The starting design is an antibody Fv modelled against a gelsolin-like domain-containing protein from Peronosporaceae. Its heavy-chain loops lie across the target's strands and reach a helix, with light-chain CDR-L3 alongside.

Target sequence: MATQGLRIIDLPGALLDQSYVVQIWLLNNCIFVWMGSGADKPRLGSLSTAIATRYSPMPLITSIVGAPEMEEQQIAQRLARRTGRQCFVSCQLPDH

Starting design: VH: QVQLQESGPGLVKPSETLSLTCTVSGFPVELYALHWVRQAPGKGLEWLGYIALAVLTQYNTPFTSRLTISVDTSKNQFSLKLSSVTAADTAVYYCARLEDFYLAHWGQGTLVTVSS VL: EIVLTQSPDFQSVTPKEKVTITCRASQSVSNKLHWYQQKPDQSPKLLIKHASTLASGIPSRFSGSGSGTDFTLTINSLEAEDAATYYCQQSNSMPITFGQGTKLEIK

Predicted structure:
Amino acid sequence: MATQGLRIIDLPGALLDQSYVVQIWLLNNCIFVWMGSGADKPRLGSLSTAIATRYSPMPLITSIVGAPEMEEQQIAQRLARRTGRQCFVSCQLPDH
Amino acid sequence: QVQLQESGPGLVKPSETLSLTCTVSGFPVELYALHWVRQAPGKGLEWLGYIALAVLTQYNTPFTSRLTISVDTSKNQFSLKLSSVTAADTAVYYCARLEDFYLAHWGQGTLVTVSS
Amino acid sequence: EIVLTQSPDFQSVTPKEKVTITCRASQSVSNKLHWYQQKPDQSPKLLIKHASTLASGIPSRFSGSGSGTDFTLTINSLEAEDAATYYCQQSNSMPITFGQGTKLEIK
């Protein structure tokens, strides 16, 4: 059985008149999302993950690296619920 | 094979809500960035907004109060609703899929006329 | 918002001639400038991505150049089928914007 390869989605975004880049990695069983400025070299800074389980109607959230912004964890949770996949999110956008 | 196709009513009365659906095939709608673009008769292209991963939305500034883009994963569709329309909203409406910052795949377009 | 200004707005050209269309951005868009061809009653078709990369299936008579604020689409030997309206589009900064278009007609 052939394994589906990596797919990458790049899209522009904006917040408070500043453009951002959203990069999404579609892996076989999970999704990775990075959000940040295209002006500086990319940094993880923080990383959160969310996974749906049968034990809760909302996906479980765990911080893997750094001190995540509240928005980062909420994005991971919503994506995991909507896609049914484990989601990893690194959000280097200003907190809102 | 990637395909997008717009559908909806061709005539909408002023002050009502314009509602369009884009049916996609060849990819799951919730795993991509999907855009609406319109073109008034004899005019240029105008970007309206996108939805990505069924969750992330961005709307062009003039439309932020009137435009909603949403996804129906069970039907593999995404939709546009534009409220309080006027004759200025008469246009051909296109749905499109973004790849690496460019719009690689477009629907055929559907004309919507706003008229009494 | 980044304004893209195309030149000329309209050009009537003879087959086999070289055609040059320019797109000037009001501020830098790096290489995130793309070109589309739109024939009457059709949806836009991608020609050039990232300023200079030819899209799949596009004839080699089309080429693009430039970066930052000044971009050029060139058709080296115009064919009759190239009669269309051409748009530049930037995706460096939100909102995504298009140039006003350049209409090419065949003499």
């Amino acid at each position: 059985m052939a394994t589906q390869g990596l797919r990458i989605i790049d899209l522009p975004g904006a917040l408070l008149d500043q453009s951002y880049v959203v990069q999404i990695w579609l892996l076989n069983n999970c999704i990775f999302v990075w959000m940040g400025s295209g002006a500086d070299k990319p940094r993880l800074g923080s990383l959160s993950t969310a996974i749906a389980t049968r034990y809760s109607p909302m996906p479980l959230i765990t911080s893997i690296v750094g001190a995540p912004e509240m928005e980062e964890q909420q994005i991971a949770q919503r994506l995991a619920r909507r896609t049914g996949r484990q989601c990893f999110v690194s959000c280097q956008l200003p907190d809102h | 094979q990637v395909q997008l196709q717009e559908s909806g009513p061709g005539l909408v009365k002023p002050s009502e809500t314009l509602s369009l659906t884009c049916t996609v095939s060849g990819f799951p709608v919730e795993l991509y960035a999907l855009h609406w673009v319109r073109q008034a008769p004899g005019k240029g292209l105008e970007w309206l907004g996108y939805i990505a991963l069924a969750v992330l939305t961005q709307y062009n500034t003039p439309f932020t109060s009137r435009l909603t883009i949403s996804v129906d994963t069970s039907k593999n569709q995404f939709s546009l609703k534009l409220s309080s329309v006027t004759a200025a909203d008469t246009a051909v409406y296109y749905c499109a899929r973004l790849e690496d910052f460019y719009l690689a795949h477009w629907g055929q377009g559907t004309l919507v006329t706003v008229s009494s | 918002e980044i304004v893209l200004t195309q030149s000329p707005d309209f050009q009537s050209v003879t087959p086999k001639e070289k055609v040059t269309i320019t797109c000037r951005a009001s501020q830098s868009v790096s290489n995130k400038l793309h070109w589309y061809q739109q024939k009457p009653d059709q949806s836009p078709k991608l020609l050039i991505k990232h300023a200079s990369t030819l899209a799949s299936g596009i004839p080699s008579r089309f080429s693009g150049s430039g970066s930052g604020t000044d971009f050029t689409l060139t058709i080296n030997s115009l064919e009759a089928e190239d009669a269309a309206t051409y748009y530049c589009q930037q995706s460096n900064s939100m909102p995504i914007t298009f140039g006003q278009g350049t209409k090419l007609e065949i003499k």

Numbering is sequential along each chain, not by an antibody scheme. Heavy-chain Y50, L98 and F101 gather around target L11 and P12, while heavy-chain L53 and V55 meet the helix at target L79. All structures and effects here are computed predictions of the interface, not measurements. Each design is compared with the best so far, called the parent sequence.

## Heavy-chain position 55

Q: Heavy-chain V55, in CDR-H2, rests against target L79 and R82. Does V to L at position 55 reduce affinity?

A: No, predicted affinity seems steady, so the parent sequence stays. Leucine meets target R78 and L79, suggesting that the helix accepts either branched hydrophobic side chain.

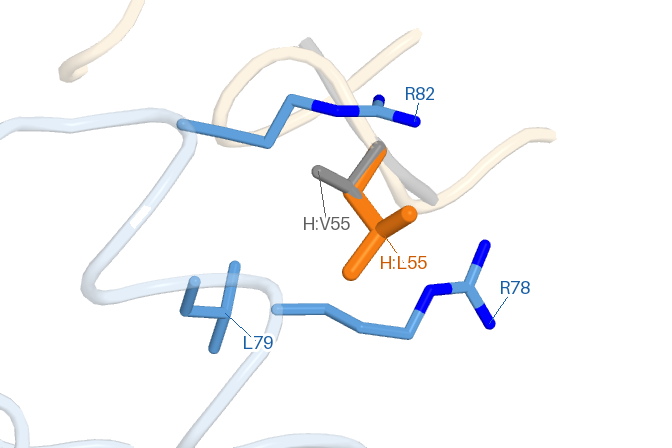
Heavy-chain V to L at position 55, with the old side chain gray, the new one orange, and target R78, L79 and R82 blue. The close-ups each come from a single predicted structure, whose polar contacts are dashed; some don't hold up in repeat predictions, and the text doesn't count them.

## Heavy-chain position 58

Q: Heavy-chain Q58 touches target G13 and hydrogen-bonds to the A14 backbone. So if I introduce Q to L at position 58, does binding go down?

A: No, predicted binding holds steady, and Q58 stays. Leucine lies against both target residues, perhaps making up for the lost bond through packing.

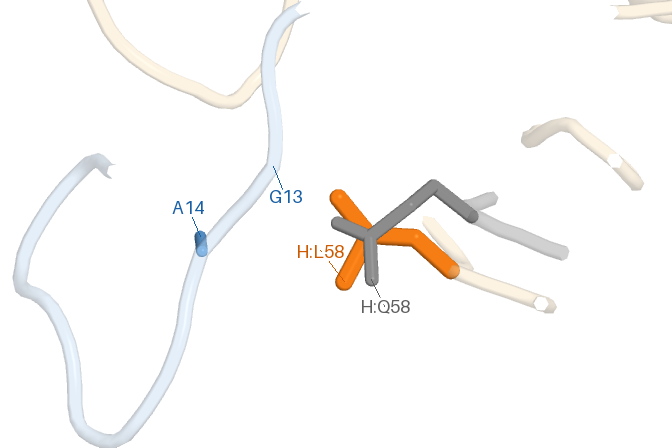
Heavy-chain Q to L at position 58, beside target G13 and A14.

## Heavy-chain position 53

Q: Heavy-chain L53 nestles against target I24 and L79. Can you tell me whether L to H at position 53 improves or worsens binding?

A: It worsens predicted binding greatly and is dropped. No reliable pose emerges, but a polar ring probably suits this greasy patch poorly.

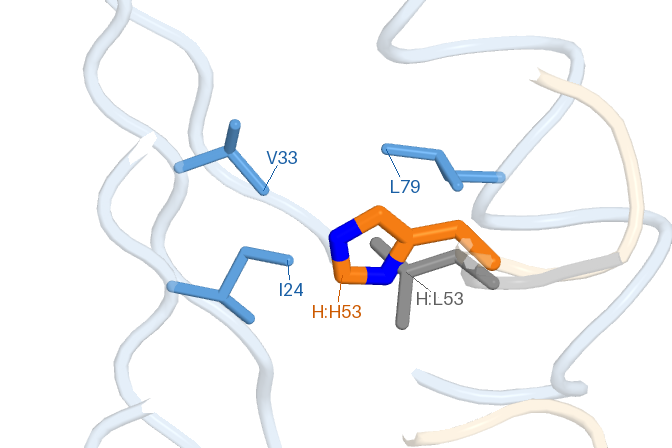
Heavy-chain L to H at position 53, overlaid on the parent's pose near target I24, V33 and L79.

## Heavy-chain positions 58 and 98

Q: Heavy-chain Q58 meets target G13 and A14, and heavy-chain L98 meets target L11. Do Q to N at position 58 and L to R at position 98 together reduce affinity?

A: Yes, predicted affinity falls sharply, and neither is kept. The pose is uncertain. A charge beside hydrophobic L11 could be costly, as could a shorter reach toward A14, but the effects cannot be separated.

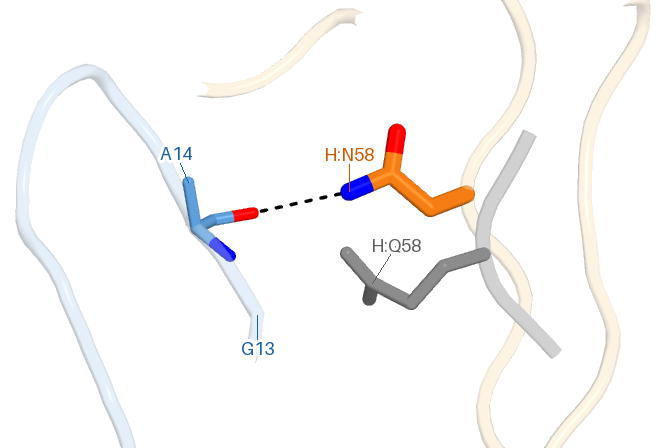
Heavy-chain Q to N at position 58, beside target G13 and A14.

## Heavy-chain position 100

Q: Heavy-chain D100, in CDR-H3, sits near target D10, another negative charge. If I introduce D to N at position 100, does binding go down?

A: No, modelled binding holds, and D100 stays. Asparagine only grazes target I8 and D10, while heavy-chain F101 gains a backbone hydrogen bond with D10. Relieving the repulsion apparently brings little net benefit.

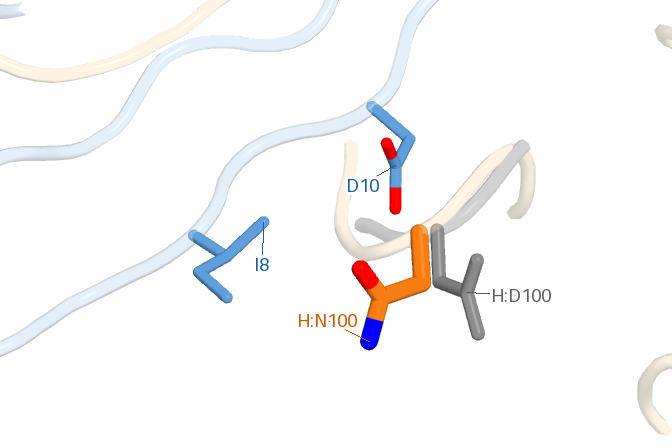
Heavy-chain D to N at position 100, near target I8 and D10.

## Heavy-chain position 50

Q: Heavy-chain Y50 presses on target L11 and hydrogen-bonds to the P12 backbone. Does Y to V at position 50 improve or worsen binding?

A: It worsens predicted binding severely and is discarded. The complex cannot be placed reliably, plausibly because valine lacks both the ring's reach and its hydroxyl.

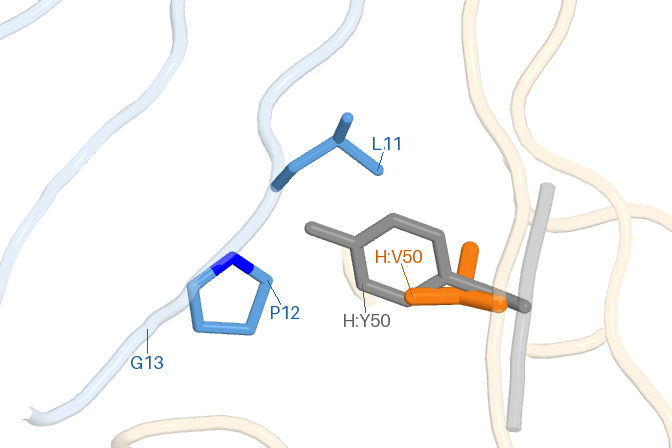
Heavy-chain Y to V at position 50, near target L11, P12 and G13.

## Light-chain position 93

Q: Light-chain S93, in CDR-L3, just brushes target S19. Does S to T at position 93 reduce affinity?

A: No, computed affinity seems steady, and serine stays. Threonine makes the same glancing contact, so its extra methyl probably finds little to do.

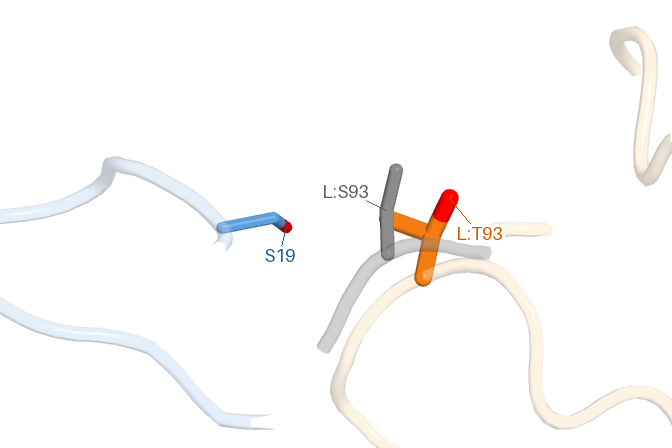
Light-chain S to T at position 93, near target S19.

## Heavy-chain position 101

Q: Heavy-chain F101 covers target D10, L11, P12 and V21. So if I introduce F to Y at position 101, does binding go down?

A: No, predicted binding goes up, and this becomes the parent sequence. Tyrosine gives up V21 but forms a backbone-to-backbone hydrogen bond with D10. Heavy-chain V55 also gains a backbone hydrogen bond to target R78. A more polar side chain may settle better beside acidic D10.

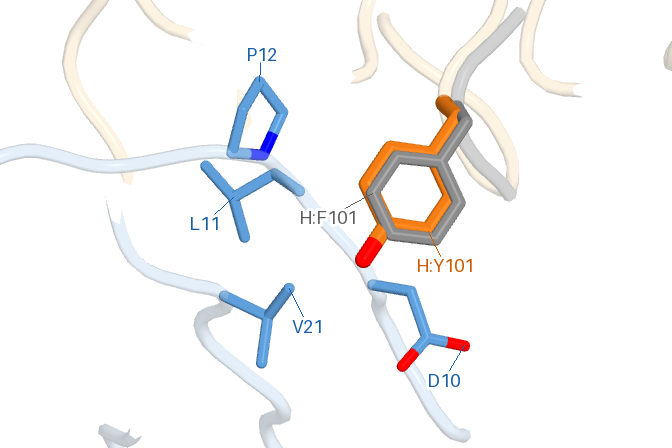
Heavy-chain F to Y at position 101, among target D10, L11, P12 and V21.

## Heavy-chain position 55 again

Q: Heavy-chain V55 now lies against target R78, L79 and R82. Can you tell me whether V to M at position 55 improves or worsens binding?

A: It worsens predicted binding greatly, so valine stays. There is no dependable pose. Leucine was tolerated in the earlier parent, so methionine's longer, unbranched shape may be the difficulty.

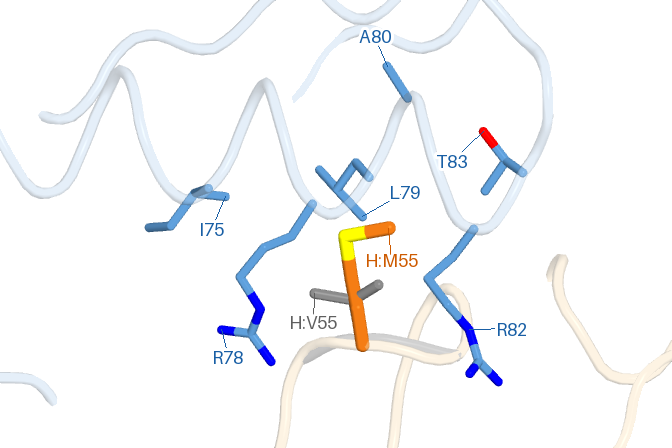
Heavy-chain V to M at position 55, overlaid on the parent's pose near target R78, L79 and R82.

## Heavy-chain position 54

Q: Heavy-chain A54 sits against target R82. Does A to W at position 54 reduce affinity?

A: Yes, predicted affinity drops steeply, and alanine stays. No convincing pose results, probably because the bulky indole has no room against the helix.

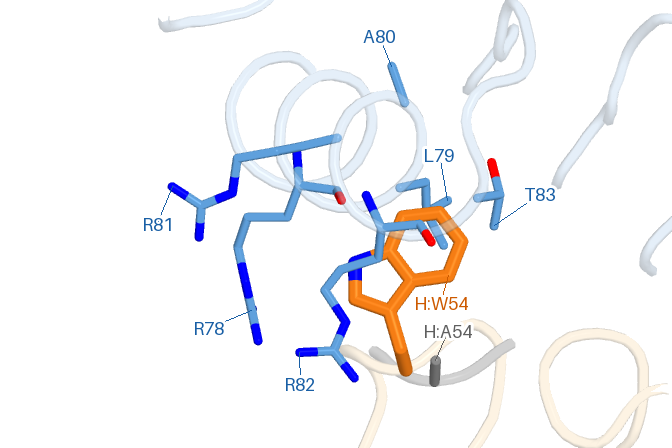
Heavy-chain A to W at position 54, overlaid on the parent's pose along target R78 to T83.

## Heavy-chain 101 and light-chain 93

Q: Heavy-chain Y101 contacts target D10 to P12, and light-chain S93 skims target S19. If I introduce Y to F at position 101 and S to L at position 93, does binding go down?

A: Yes, modelled binding drops, and neither is kept. Phenylalanine retains the packing, but the backbone bonds to target D10 and R78 disappear, while leucine hardly reaches S19. This fits the earlier preference for tyrosine, though leucine may contribute.

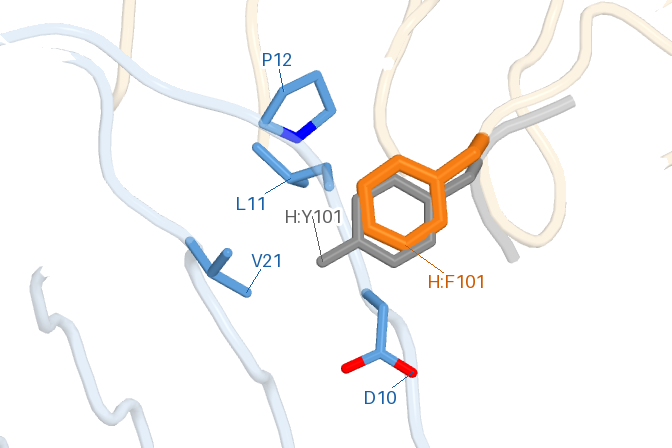
Heavy-chain Y to F at position 101, among target D10, L11, P12 and V21.

## Heavy-chain position 32

Q: Heavy-chain Y32, in CDR-H1, leans on target R7. Does Y to S at position 32 improve or worsen binding?

A: It improves predicted binding, giving a new parent sequence. Serine makes no lasting contact, but heavy-chain F27 takes over at R7, heavy-chain A33 reaches target L11, and heavy-chain D100 pairs backbones with target D10. Removing the ring may let the loops reseat, although heavy-chain Y101 loses its packing on target L11 and P12.

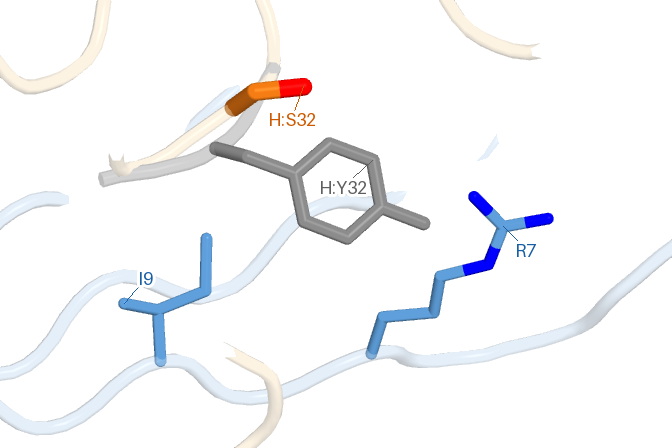
Heavy-chain Y to S at position 32, near target R7 and I9.

## Heavy-chain position 50 again

Q: Heavy-chain Y50 still holds target L11 and the P12 backbone. Does Y to V at position 50 reduce affinity in this parent?

A: Yes, predicted affinity again falls sharply, with no trustworthy pose. Tyrosine stays, its ring and hydroxyl apparently still needed.

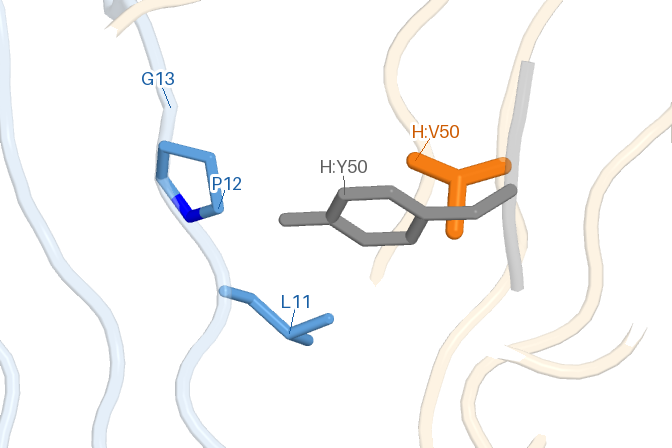
Heavy-chain Y to V at position 50, near target L11, P12 and G13.

## Heavy-chain position 100 again

Q: Heavy-chain D100 now shares a backbone hydrogen bond with target D10. So if I introduce D to N at position 100, does binding go down?

A: Yes, computed binding drops heavily, so aspartate stays. The pose is unresolved, and the contacts do not explain the loss, since asparagine could make the same backbone bond. A mutation that is neutral in one parent can be costly in another.

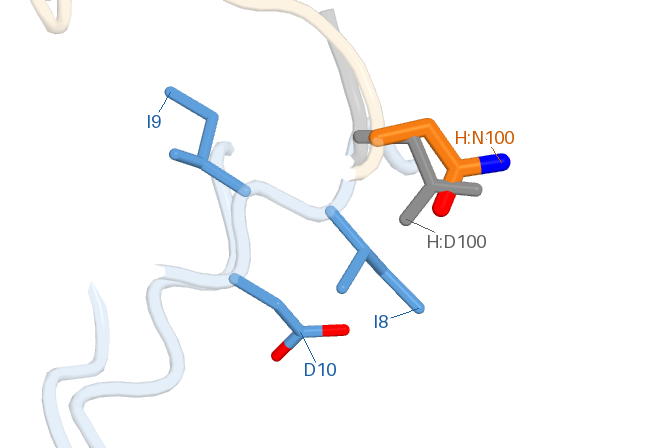
Heavy-chain D to N at position 100, overlaid on the parent's pose near target I8, I9 and D10.

## Light-chain position 94

Q: Light-chain M94 lies across target P12, G13 and A14. Can you tell me whether M to L at position 94 improves or worsens binding?

A: Neither; the prediction looks neutral, and methionine stays. Leucine covers the same residues, while heavy-chain contacts gained and lost elsewhere may cancel out.

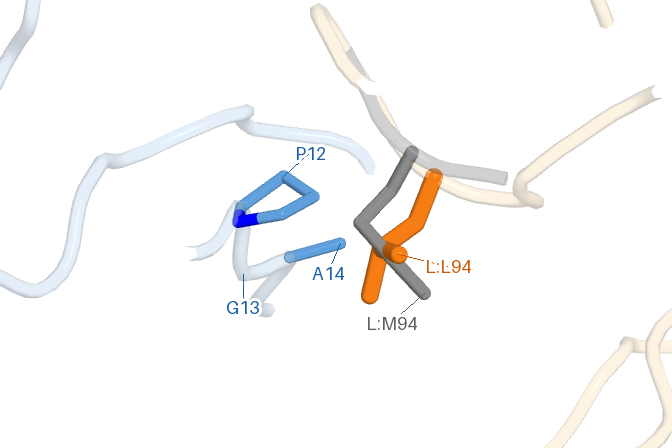
Light-chain M to L at position 94, against target P12, G13 and A14.

## Heavy-chain 101 and light-chain 93 again

Q: Heavy-chain Y101 now touches and hydrogen-bonds to target D10, while light-chain S93 grazes target P12. Do Y to S at position 101 and S to G at position 93 reduce affinity?

A: No, predicted affinity increases, and both enter the parent sequence. The new residues only brush D10 and P12 respectively, so contacts do not explain the gain. Smaller residues may ease the loops' fit, but neither mutation can be credited alone.

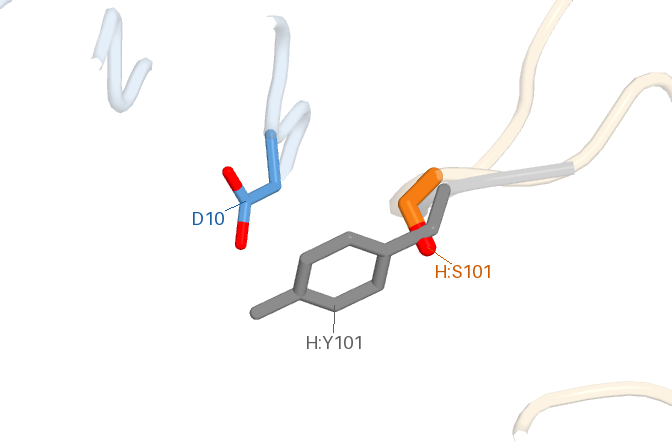
Heavy-chain Y to S at position 101, beside target D10.

## Light-chain position 94 again

Q: Light-chain M94 still spans target P12 to A14. If I introduce M to W at position 94, does binding go down?

A: No, predicted binding holds steady, and the parent sequence stands. Tryptophan covers the same stretch, which seems open enough for hydrophobic side chains of several sizes.

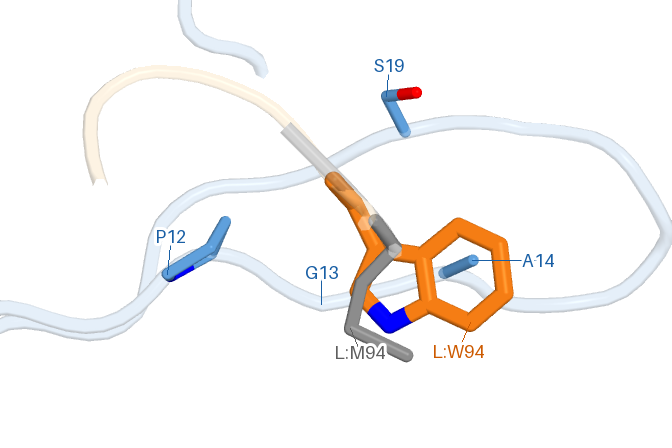
Light-chain M to W at position 94, near target P12, G13, A14 and S19.

## What the predictions favor

The best design carries heavy-chain Y to S at position 32, heavy-chain F to S at position 101, and light-chain S to G at position 93. It is predicted to bind far better than the start, with a confidently modelled interface.

Final design: VH: QVQLQESGPGLVKPSETLSLTCTVSGFPVELSALHWVRQAPGKGLEWLGYIALAVLTQYNTPFTSRLTISVDTSKNQFSLKLSSVTAADTAVYYCARLEDSYLAHWGQGTLVTVSS VL: EIVLTQSPDFQSVTPKEKVTITCRASQSVSNKLHWYQQKPDQSPKLLIKHASTLASGIPSRFSGSGSGTDFTLTINSLEAEDAATYYCQQSNGMPITFGQGTKLEIK

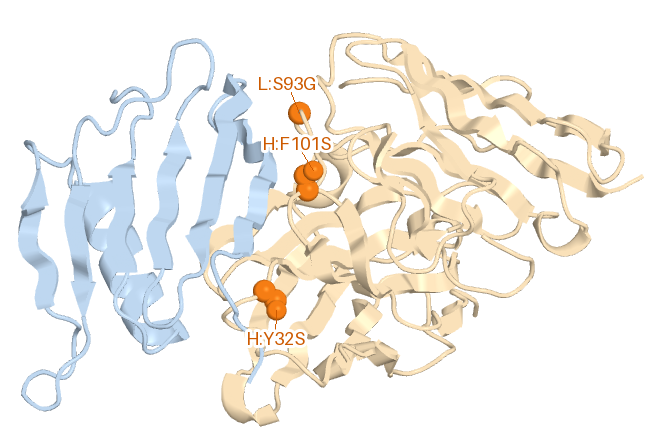
The final complex, with the target pale blue, the binder pale orange, and side chains that differ from the start as orange spheres.

On the target's strands, the predictions favor tyrosine at heavy-chain 50, covering target L11 and bonding to the P12 backbone, with heavy-chain L98 against target I9 and L11. Once heavy-chain 32 is serine, they also favor aspartate at heavy-chain 100, whose backbone pairs with target I8 and D10. Light-chain K32 supplies a salt bridge to D10.

Toward the helix, they favor compact hydrophobic residues: heavy-chain L53, A54 and V55. Small residues suit heavy-chain 32 and, as a pair, heavy-chain 101 and light-chain 93. Heavy-chain 58 accepts glutamine or leucine, and light-chain 94 accepts varied hydrophobic side chains.

In the heavy chain, the predictions argue against valine at 50, histidine at 53, tryptophan at 54, methionine at 55, and asparagine at 58 combined with arginine at 98.